# Fitting a helix to an acyl carrier protein

How does a binder cover a greasy patch that has charges beside it? This site on an acyl carrier protein from Bacillales places isoleucines close to a lysine, an aspartate and a glutamate. Hydrocarbon benefits from being buried, while charged groups need either water or a suitable partner.

The target sequence is: MVIQSNMSPKAIIDVWEITIPIFAKFNVPITDKALESNVDSEILLGLLAELNTAVGSSSVTCIEGG

The starting design, an 89-residue minibinder, is: PSLLLRVQIAELLAEIRERKAERAKKFGSKRERRRAYMEYYMALLAYLKALEERLRNLKPDEREEIREAEEAIKKVKKAIEEAAAVLNQ

Computed backbone of the complex, before any changes:
């Protein structure tokens, strides 16, 4: 739930670099456009689930990527 | 992932490392500055590699994309020289 569909890949990665492999897996262009605007609705829920799982698992990280 | 996507990722990582290095230059210790510039330098090398691979795979009729990649390569090479100069201080 921390990562929402109105956020862009650039904004998400700027905060959570750990999400990079997820965007590569789903072949999502790294733009400043919201996910809901550029990602097929068919894959959007799955993408958001994986993104939020990754940042939940990174909650013990002391240093953010930028 | 597509070659364009790899370039986009590498570009963003280089931008993130640049901002971190600039902050460390202004406000960090000598050790923090050196570490941040080393990370920036490494991100720039990865970005250059991604750009060169994309350029090798662009078709001749993709003229705008070729021009953009060539321009980006020139800028990245200059940034690499500048980061290396900071690391050698």
């Amino acid at each position: 739930m921390v990562i929402q569909s109105n956020m862009s890949p650039k904004a998400i990665i700027d905060v959570w670099e750990i999400t990079i492999p997820i965007f590569a897996k789903f072949n999502v262009p790294i733009t400043d456009k919201a996910l809901e605007s550029n990602v097929d609705s068919e894959i959007l829920l799955g993408l958001l689930a994986e993104l939020n799982t990754a940042v939940g698992s990174s909650s013990v990280t002391c240093i953010e990527g930028g | 992932p597509s070659l364009l996507l790899r370039v986009q990722i590498a570009e963003l990582l280089a931008e993130i490392r640049e901002r971190k290095a600039e902050r460390a230059k202004k406000f960090g210790s000598k050790r923090e500055r050196r570490r941040a510039y080393m990370e920036y330098y490494m991100a720039l090398l990865a970005y250059l590699k991604a750009l060169e691979e994309r350029l090798r795979n662009l078709k001749p009729d993709e003229r705008e994309e070729i021009r953009e990649a060539e321009e980006a390569i020139k800028k990245v090479k200059k940034a690499i020289e500048e980061a290396a100069a900071v690391l050698n201080q």

All structures and outcomes here are model predictions, and none has been checked by experiment. Each mutant is made from, and compared with, the best design so far, called the incumbent. Substitutions always refer to the binder.

The starting binder meets the target with its first helix. Its Pro1, Leu5 and Gln8 lie near the target loop spanning Asn27 to Ile30. Its Ile9, Leu12 and Leu13 cover a largely helical surface, and its Arg17 and Arg19 pair with acidic side chains.

## The two ends of the contact surface

What does p.Ile16Gln do to target engagement? It is predicted to weaken it greatly. Binder Ile16 only grazes target Ile13, Asp14 and Glu17, yet with glutamine the complex cannot be modelled reliably. Such light contacts do not explain so large a loss.

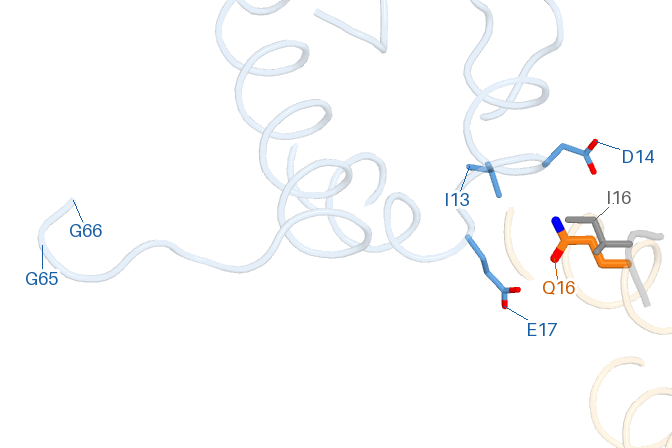
The p.Ile16Gln site, with the old side chain in gray, the new one in orange and target residues, including Ile13, Asp14 and Glu17, in blue. The close-ups each come from a single predicted structure, whose polar contacts are dashed; only those that persist from model to model count as bonds in the text.

Would you expect p.Pro1Val with p.Leu5Tyr to help? No, the pair is expected to hinder engagement. In the incumbent, Pro1 rests on target Ala24, and Leu5 on target Asn27, Pro29 and Ile30. The mutant's placement is uncertain, and neither substitution can be blamed alone.

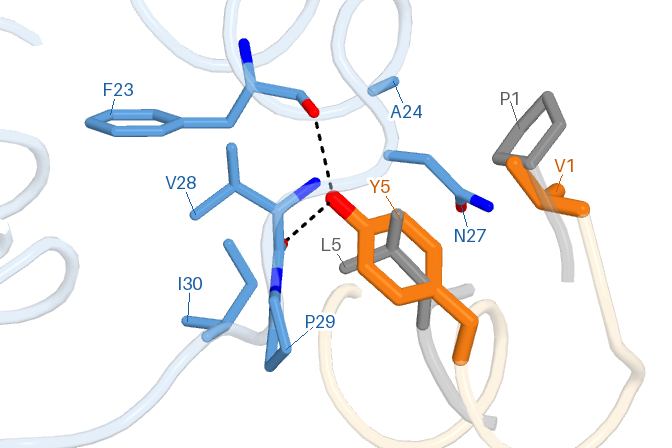
The p.Pro1Val and p.Leu5Tyr sites, with target Ala24, Asn27, Pro29 and Ile30.

Is the p.Arg17His mutant a better binder than the incumbent? No, it is predicted to be far poorer. Binder Arg17 forms a salt bridge with target Glu17, whereas the mutant has no dependable docking position. Histidine, shorter and mostly neutral, probably cannot replace that charge pair.

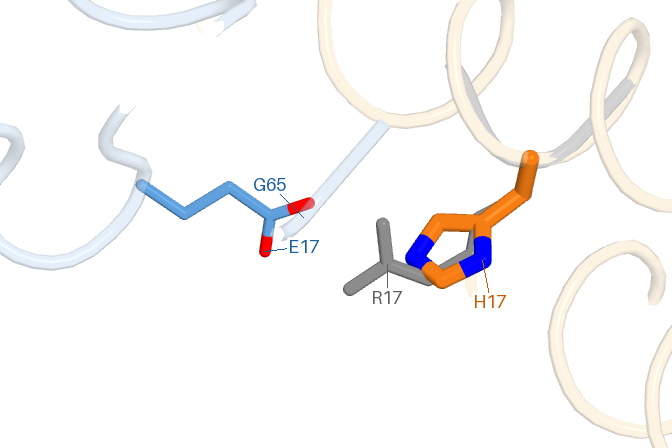
The p.Arg17His mutant laid onto the incumbent's pose, with target Glu17 and Gly65.

If the binder carried p.Gln8Trp and p.Arg19His, would binding get stronger? No, computed binding weakens sharply. Binder Gln8 lies against target Ile30 and hydrogen-bonds to its backbone, while binder Arg19 forms a salt bridge with target Asp14. Both polar links may suffer, but the mutant complex is too uncertain to tell.

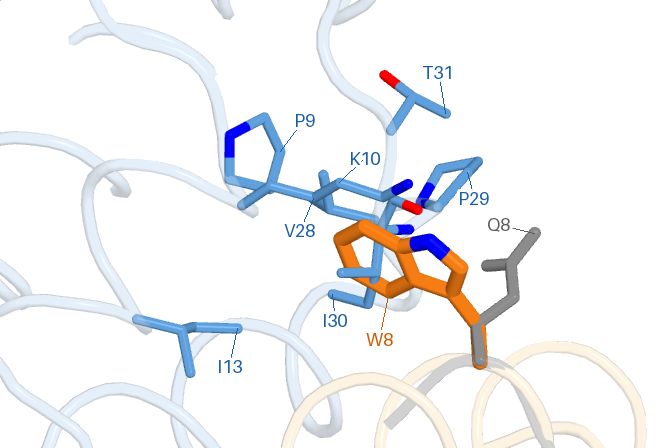
The p.Gln8Trp substitution overlaid on the incumbent's pose, near target Lys10, Pro29 and Ile30.

What follows from p.Pro1Gln alone? Predicted engagement is weaker. Proline's compact ring sits on target Ala24, and no clear binding arrangement emerges with glutamine. A flexible, polar side chain may be a poorer partner for alanine's methyl group.

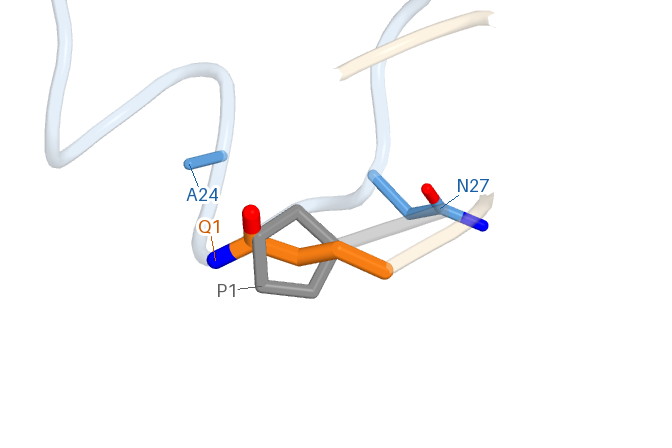
The p.Pro1Gln site beside target Ala24 and Asn27.

## The target's loop and acidic side chains

Should p.Leu5Met with p.Arg17Leu help the binder engage? No, it is expected to be a major hindrance. Methionine keeps a hydrophobic group where binder Leu5 meets the target loop, but leucine cannot form a salt bridge with target Glu17. The mutant cannot be placed with confidence. The lost charge is a plausible cause, though this pair does not isolate it.

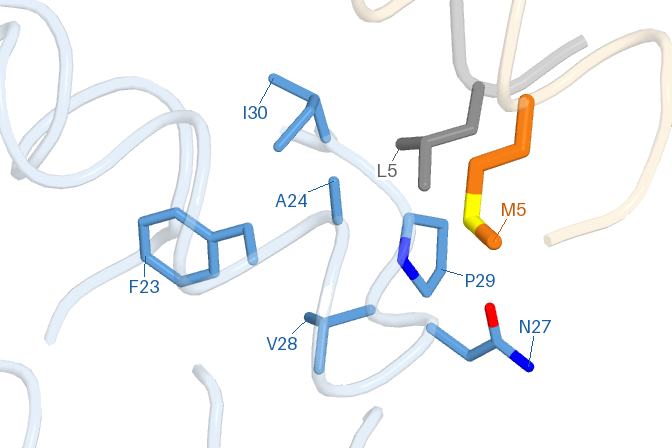
The p.Leu5Met site, with target Asn27, Pro29 and Ile30.

Does p.Gln8Tyr make a better binder? No, it makes a much poorer one in the prediction. Glutamine's amide reaches the backbone of target Ile30, while the tyrosine mutant has no well-defined fit. A bulky, rigid ring may be unable to reproduce that hydrogen bond, which would also fit the earlier tryptophan mutant.

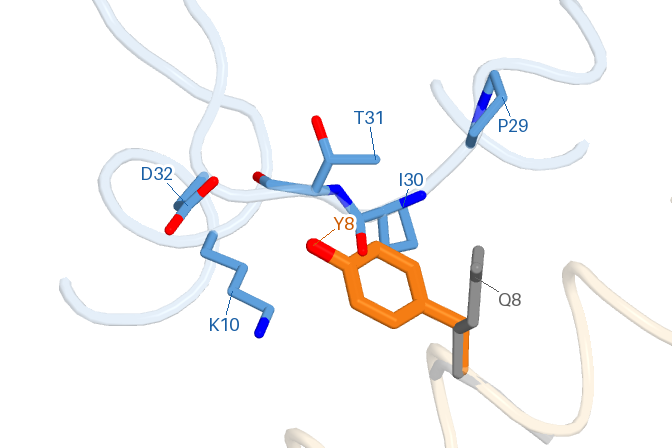
The p.Gln8Tyr mutant laid onto the incumbent's pose, with target Pro29, Ile30 and Thr31.

Would binding strengthen with p.Arg19Tyr? No, it is predicted to fall steeply. The incumbent's salt bridge to target Asp14 needs a positive charge, and the mutant's contacts cannot be assigned reliably. Tyrosine's neutral hydroxyl seems a poor stand-in for arginine.

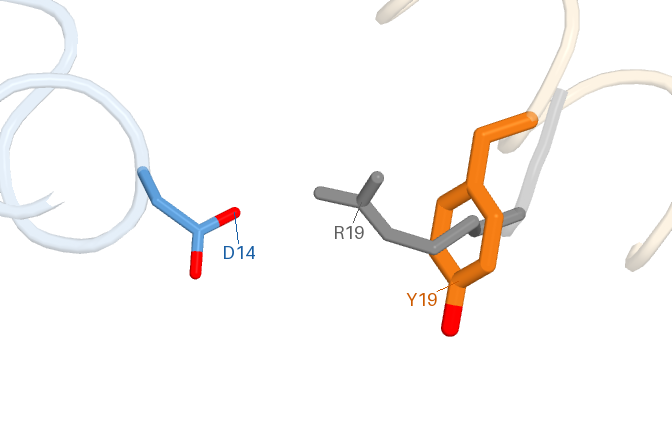
The p.Arg19Tyr site and target Asp14.

How does p.Arg17Gln affect engagement? Modelled engagement is far weaker. Glutamine can donate hydrogen bonds, but it lacks the charge and reach that arginine offers target Glu17, and no trustworthy complex results. Together with the histidine mutant, this suggests that polarity alone is not enough.

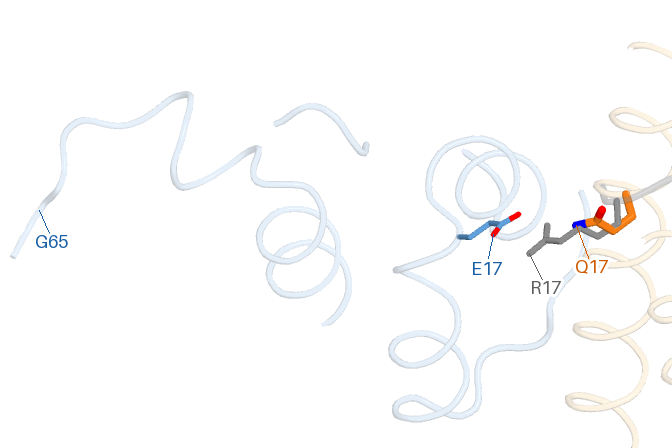
The p.Arg17Gln site, with target Glu17 and Gly65.

## The hydrophobic face of the helix

Would you expect p.Leu12Val with p.Ile16Val to help? No, predicted engagement is about unchanged, so the incumbent stays. Binder Leu12 contacts target Lys10 and Ile13, whereas Val12 contacts target Ile13 and Ile30. Binder Val16 still brushes target Asp14 and Glu17, but no longer Ile13. Elsewhere, binder Pro1 leaves target Ala24 and binder Ile9 leaves target Ile30. The interface appears to tolerate this pair of smaller, still nonpolar side chains.

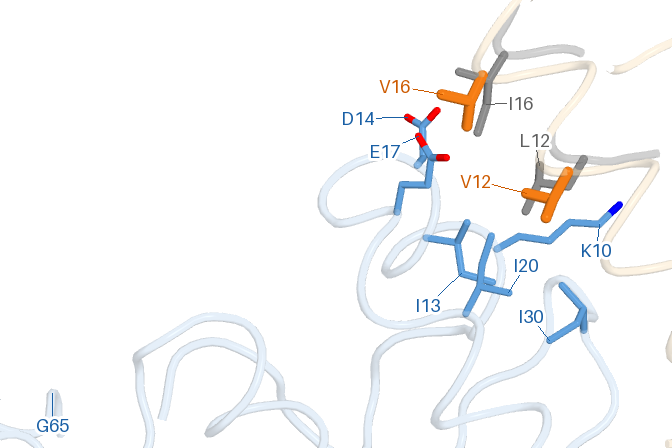
The p.Leu12Val and p.Ile16Val sites, with target Lys10, Ile13, Asp14, Glu17 and Ile30.

Is a mutant with p.Leu5His and p.Arg17Leu better than the incumbent? No, it is computed to bind far more poorly. It puts a polar ring where leucine meets the target loop and removes the charged partner of target Glu17. Its position on the target is unresolved, and the two effects cannot be separated.

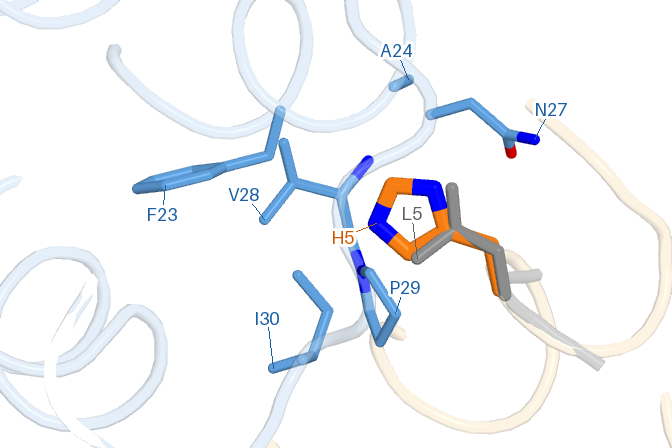
The p.Leu5His substitution overlaid on the incumbent's pose, near target Asn27, Pro29 and Ile30.

If the binder carried p.Ile9Trp and p.Leu12Ile, would it hold more tightly? No, its predicted hold is much weaker. Binder Ile9 sits against target Ile20 and Ile30, and binder Leu12 against target Lys10 and Ile13. No convincing fit replaces these contacts. Tryptophan may be too large, although the altered branching at position 12 could also contribute.

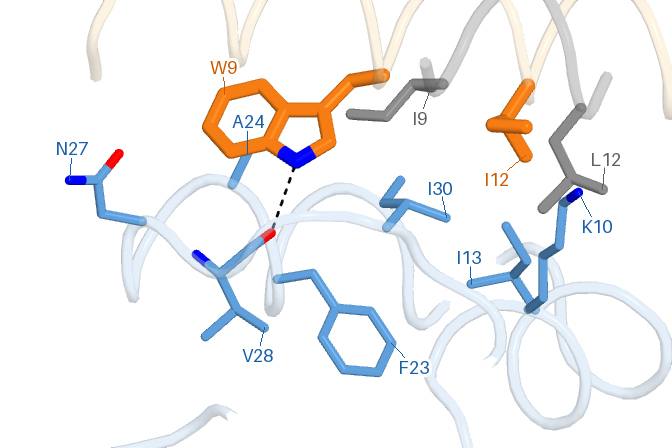
The p.Ile9Trp and p.Leu12Ile sites, with target Lys10, Ile13, Phe23 and Ile30.

What is the consequence of p.Leu5Ser? Engagement is expected to drop heavily. Leucine spans target Asn27, Pro29 and Ile30, while the serine mutant cannot be docked reliably. This single substitution suggests that the loop needs more nonpolar surface than serine supplies.

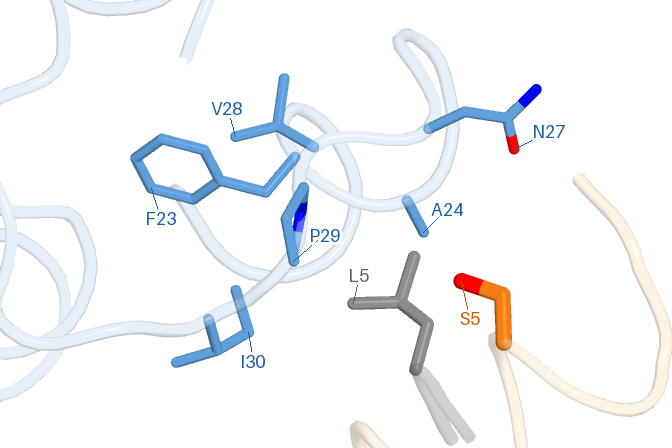
The p.Leu5Ser site facing target Asn27, Pro29 and Ile30.

## The first turns of the helix

Would p.Leu3Pro with p.Arg6Lys help the binder engage? Yes, the pair is predicted to help, and both substitutions enter the incumbent. Neither position keeps a consistent contact with the target before or after, so contacts do not explain the gain. Proline is often accommodated in a helix's first turn and might influence its shape, but neither substitution can be credited alone.

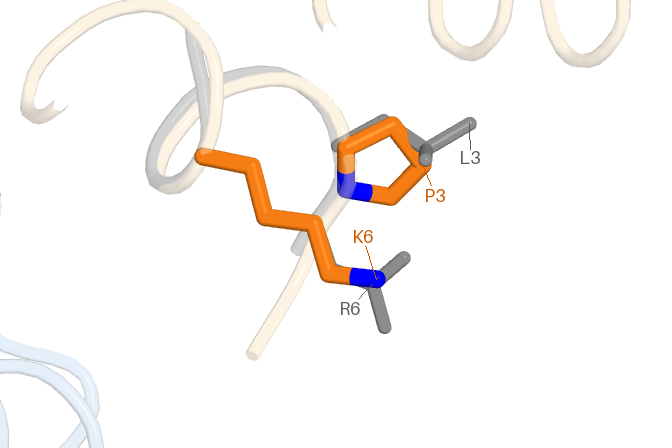
The p.Leu3Pro and p.Arg6Lys sites on the binder.

## The middle of the interface

Is the p.Leu12Tyr mutant a better binder than the incumbent? Yes, it is predicted to be far better, and it becomes the incumbent. Tyrosine keeps leucine's contacts with target Lys10 and Ile13, extends to target Asp14 and Ile30, and hydrogen-bonds to that aspartate. It probably suits this mixed surface because its ring covers hydrocarbon while its hydroxyl serves the carboxylate.

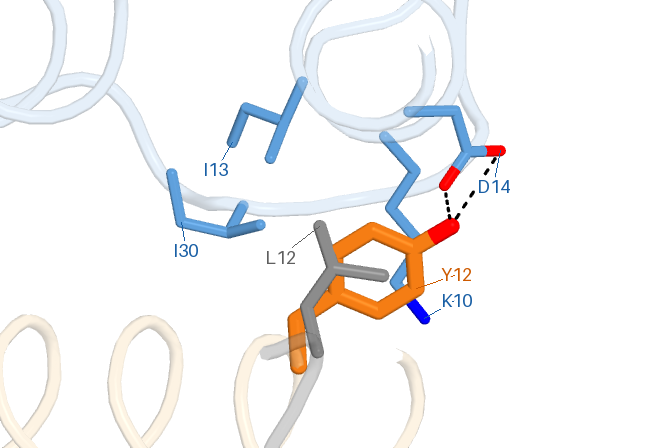
The p.Leu12Tyr site among target Lys10, Ile13, Asp14 and Ile30.

If the binder carried p.Ile16Thr, would binding get stronger? No, modelled binding weakens greatly. Of isoleucine's glancing contacts with target Ile13, Asp14 and Glu17, threonine keeps only the last. Binder Tyr12 loses target Lys10 and Ile30, and binder Ile9 also loses that isoleucine. A new hydrogen bond from the backbone of binder Ser2 to target Asn27, and contact between binder Leu5 and target Val28, apparently do not compensate. With glutamine also unfavorable and valine tolerated in a pair, a nonpolar residue here may help seat the helix.

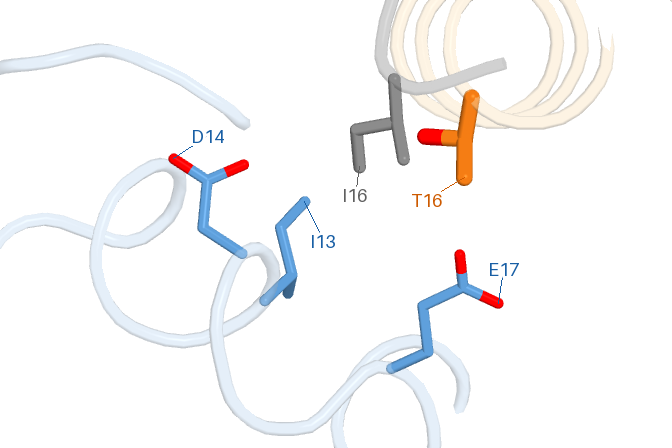
The p.Ile16Thr site, with target Ile13, Asp14 and Glu17.

What does p.Ile9Thr mean for engagement? It is predicted to become much weaker. Binder Ile9 bridges target Ile20 and Ile30, and with threonine the binding geometry is uncertain. A smaller side chain bearing a hydroxyl probably matches those two hydrocarbons poorly.

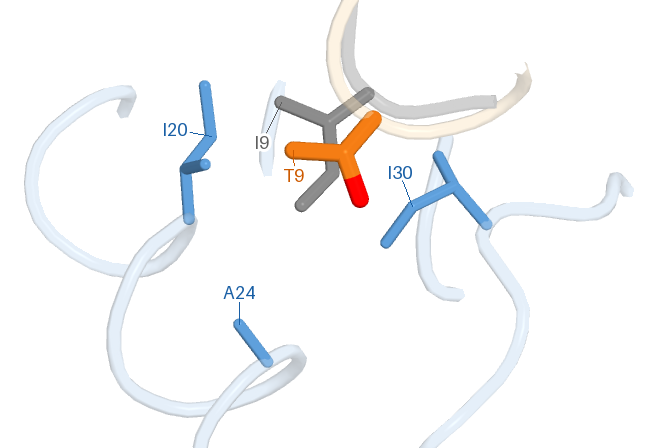
The p.Ile9Thr site near target Ile20, Ala24 and Ile30.

Would you expect p.Tyr12Asp to help? No, it is expected to hinder engagement severely. The ring that covers target Lys10, Ile13 and Ile30 is gone, along with the hydroxyl that bonds to target Asp14, and no reliable complex emerges. Repulsion between the two aspartates may add to the lost packing.

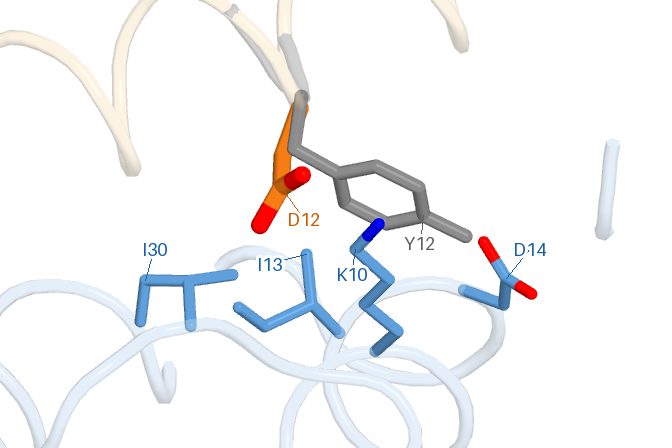
The p.Tyr12Asp mutant laid onto the incumbent's pose, with target Lys10, Ile13, Asp14 and Ile30.

## The interface as a whole

The best design carries p.Leu3Pro, p.Arg6Lys and p.Leu12Tyr. Its interface is modelled with confidence, and it is predicted to bind far better than the starting design.

Its sequence is: PSPLLKVQIAEYLAEIRERKAERAKKFGSKRERRRAYMEYYMALLAYLKALEERLRNLKPDEREEIREAEEAIKKVKKAIEEAAAVLNQ

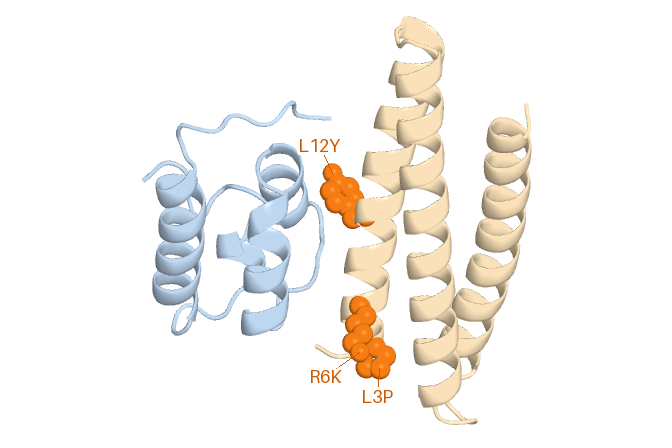
The whole final complex, with the target in pale blue, the binder in pale orange and the side chains that differ from the start as orange spheres.

The predictions favor a helix with a nonpolar face and well-placed polar partners. On the binder, Leu5 covers the target loop, Ile9 and Leu13 meet target Ile20, and Pro1 rests on target Ala24, though Leu13 is never varied. Binder Tyr12 combines broad packing with a hydrogen bond to target Asp14, and binder Gln8 bonds to the backbone of target Ile30. Binder Arg17 and Arg19 supply long, positive side chains for target Glu17 and Asp14, respectively. Binder Pro3 and Lys6 are favored as a pair, for reasons the contacts leave open.

On the binder, the predictions argue against replacing either arginine with a neutral residue, placing a large aromatic ring at position 8 or aspartate at 12, and putting small polar side chains at 5 or 9. They also favor keeping position 16 nonpolar, however lightly it touches the target.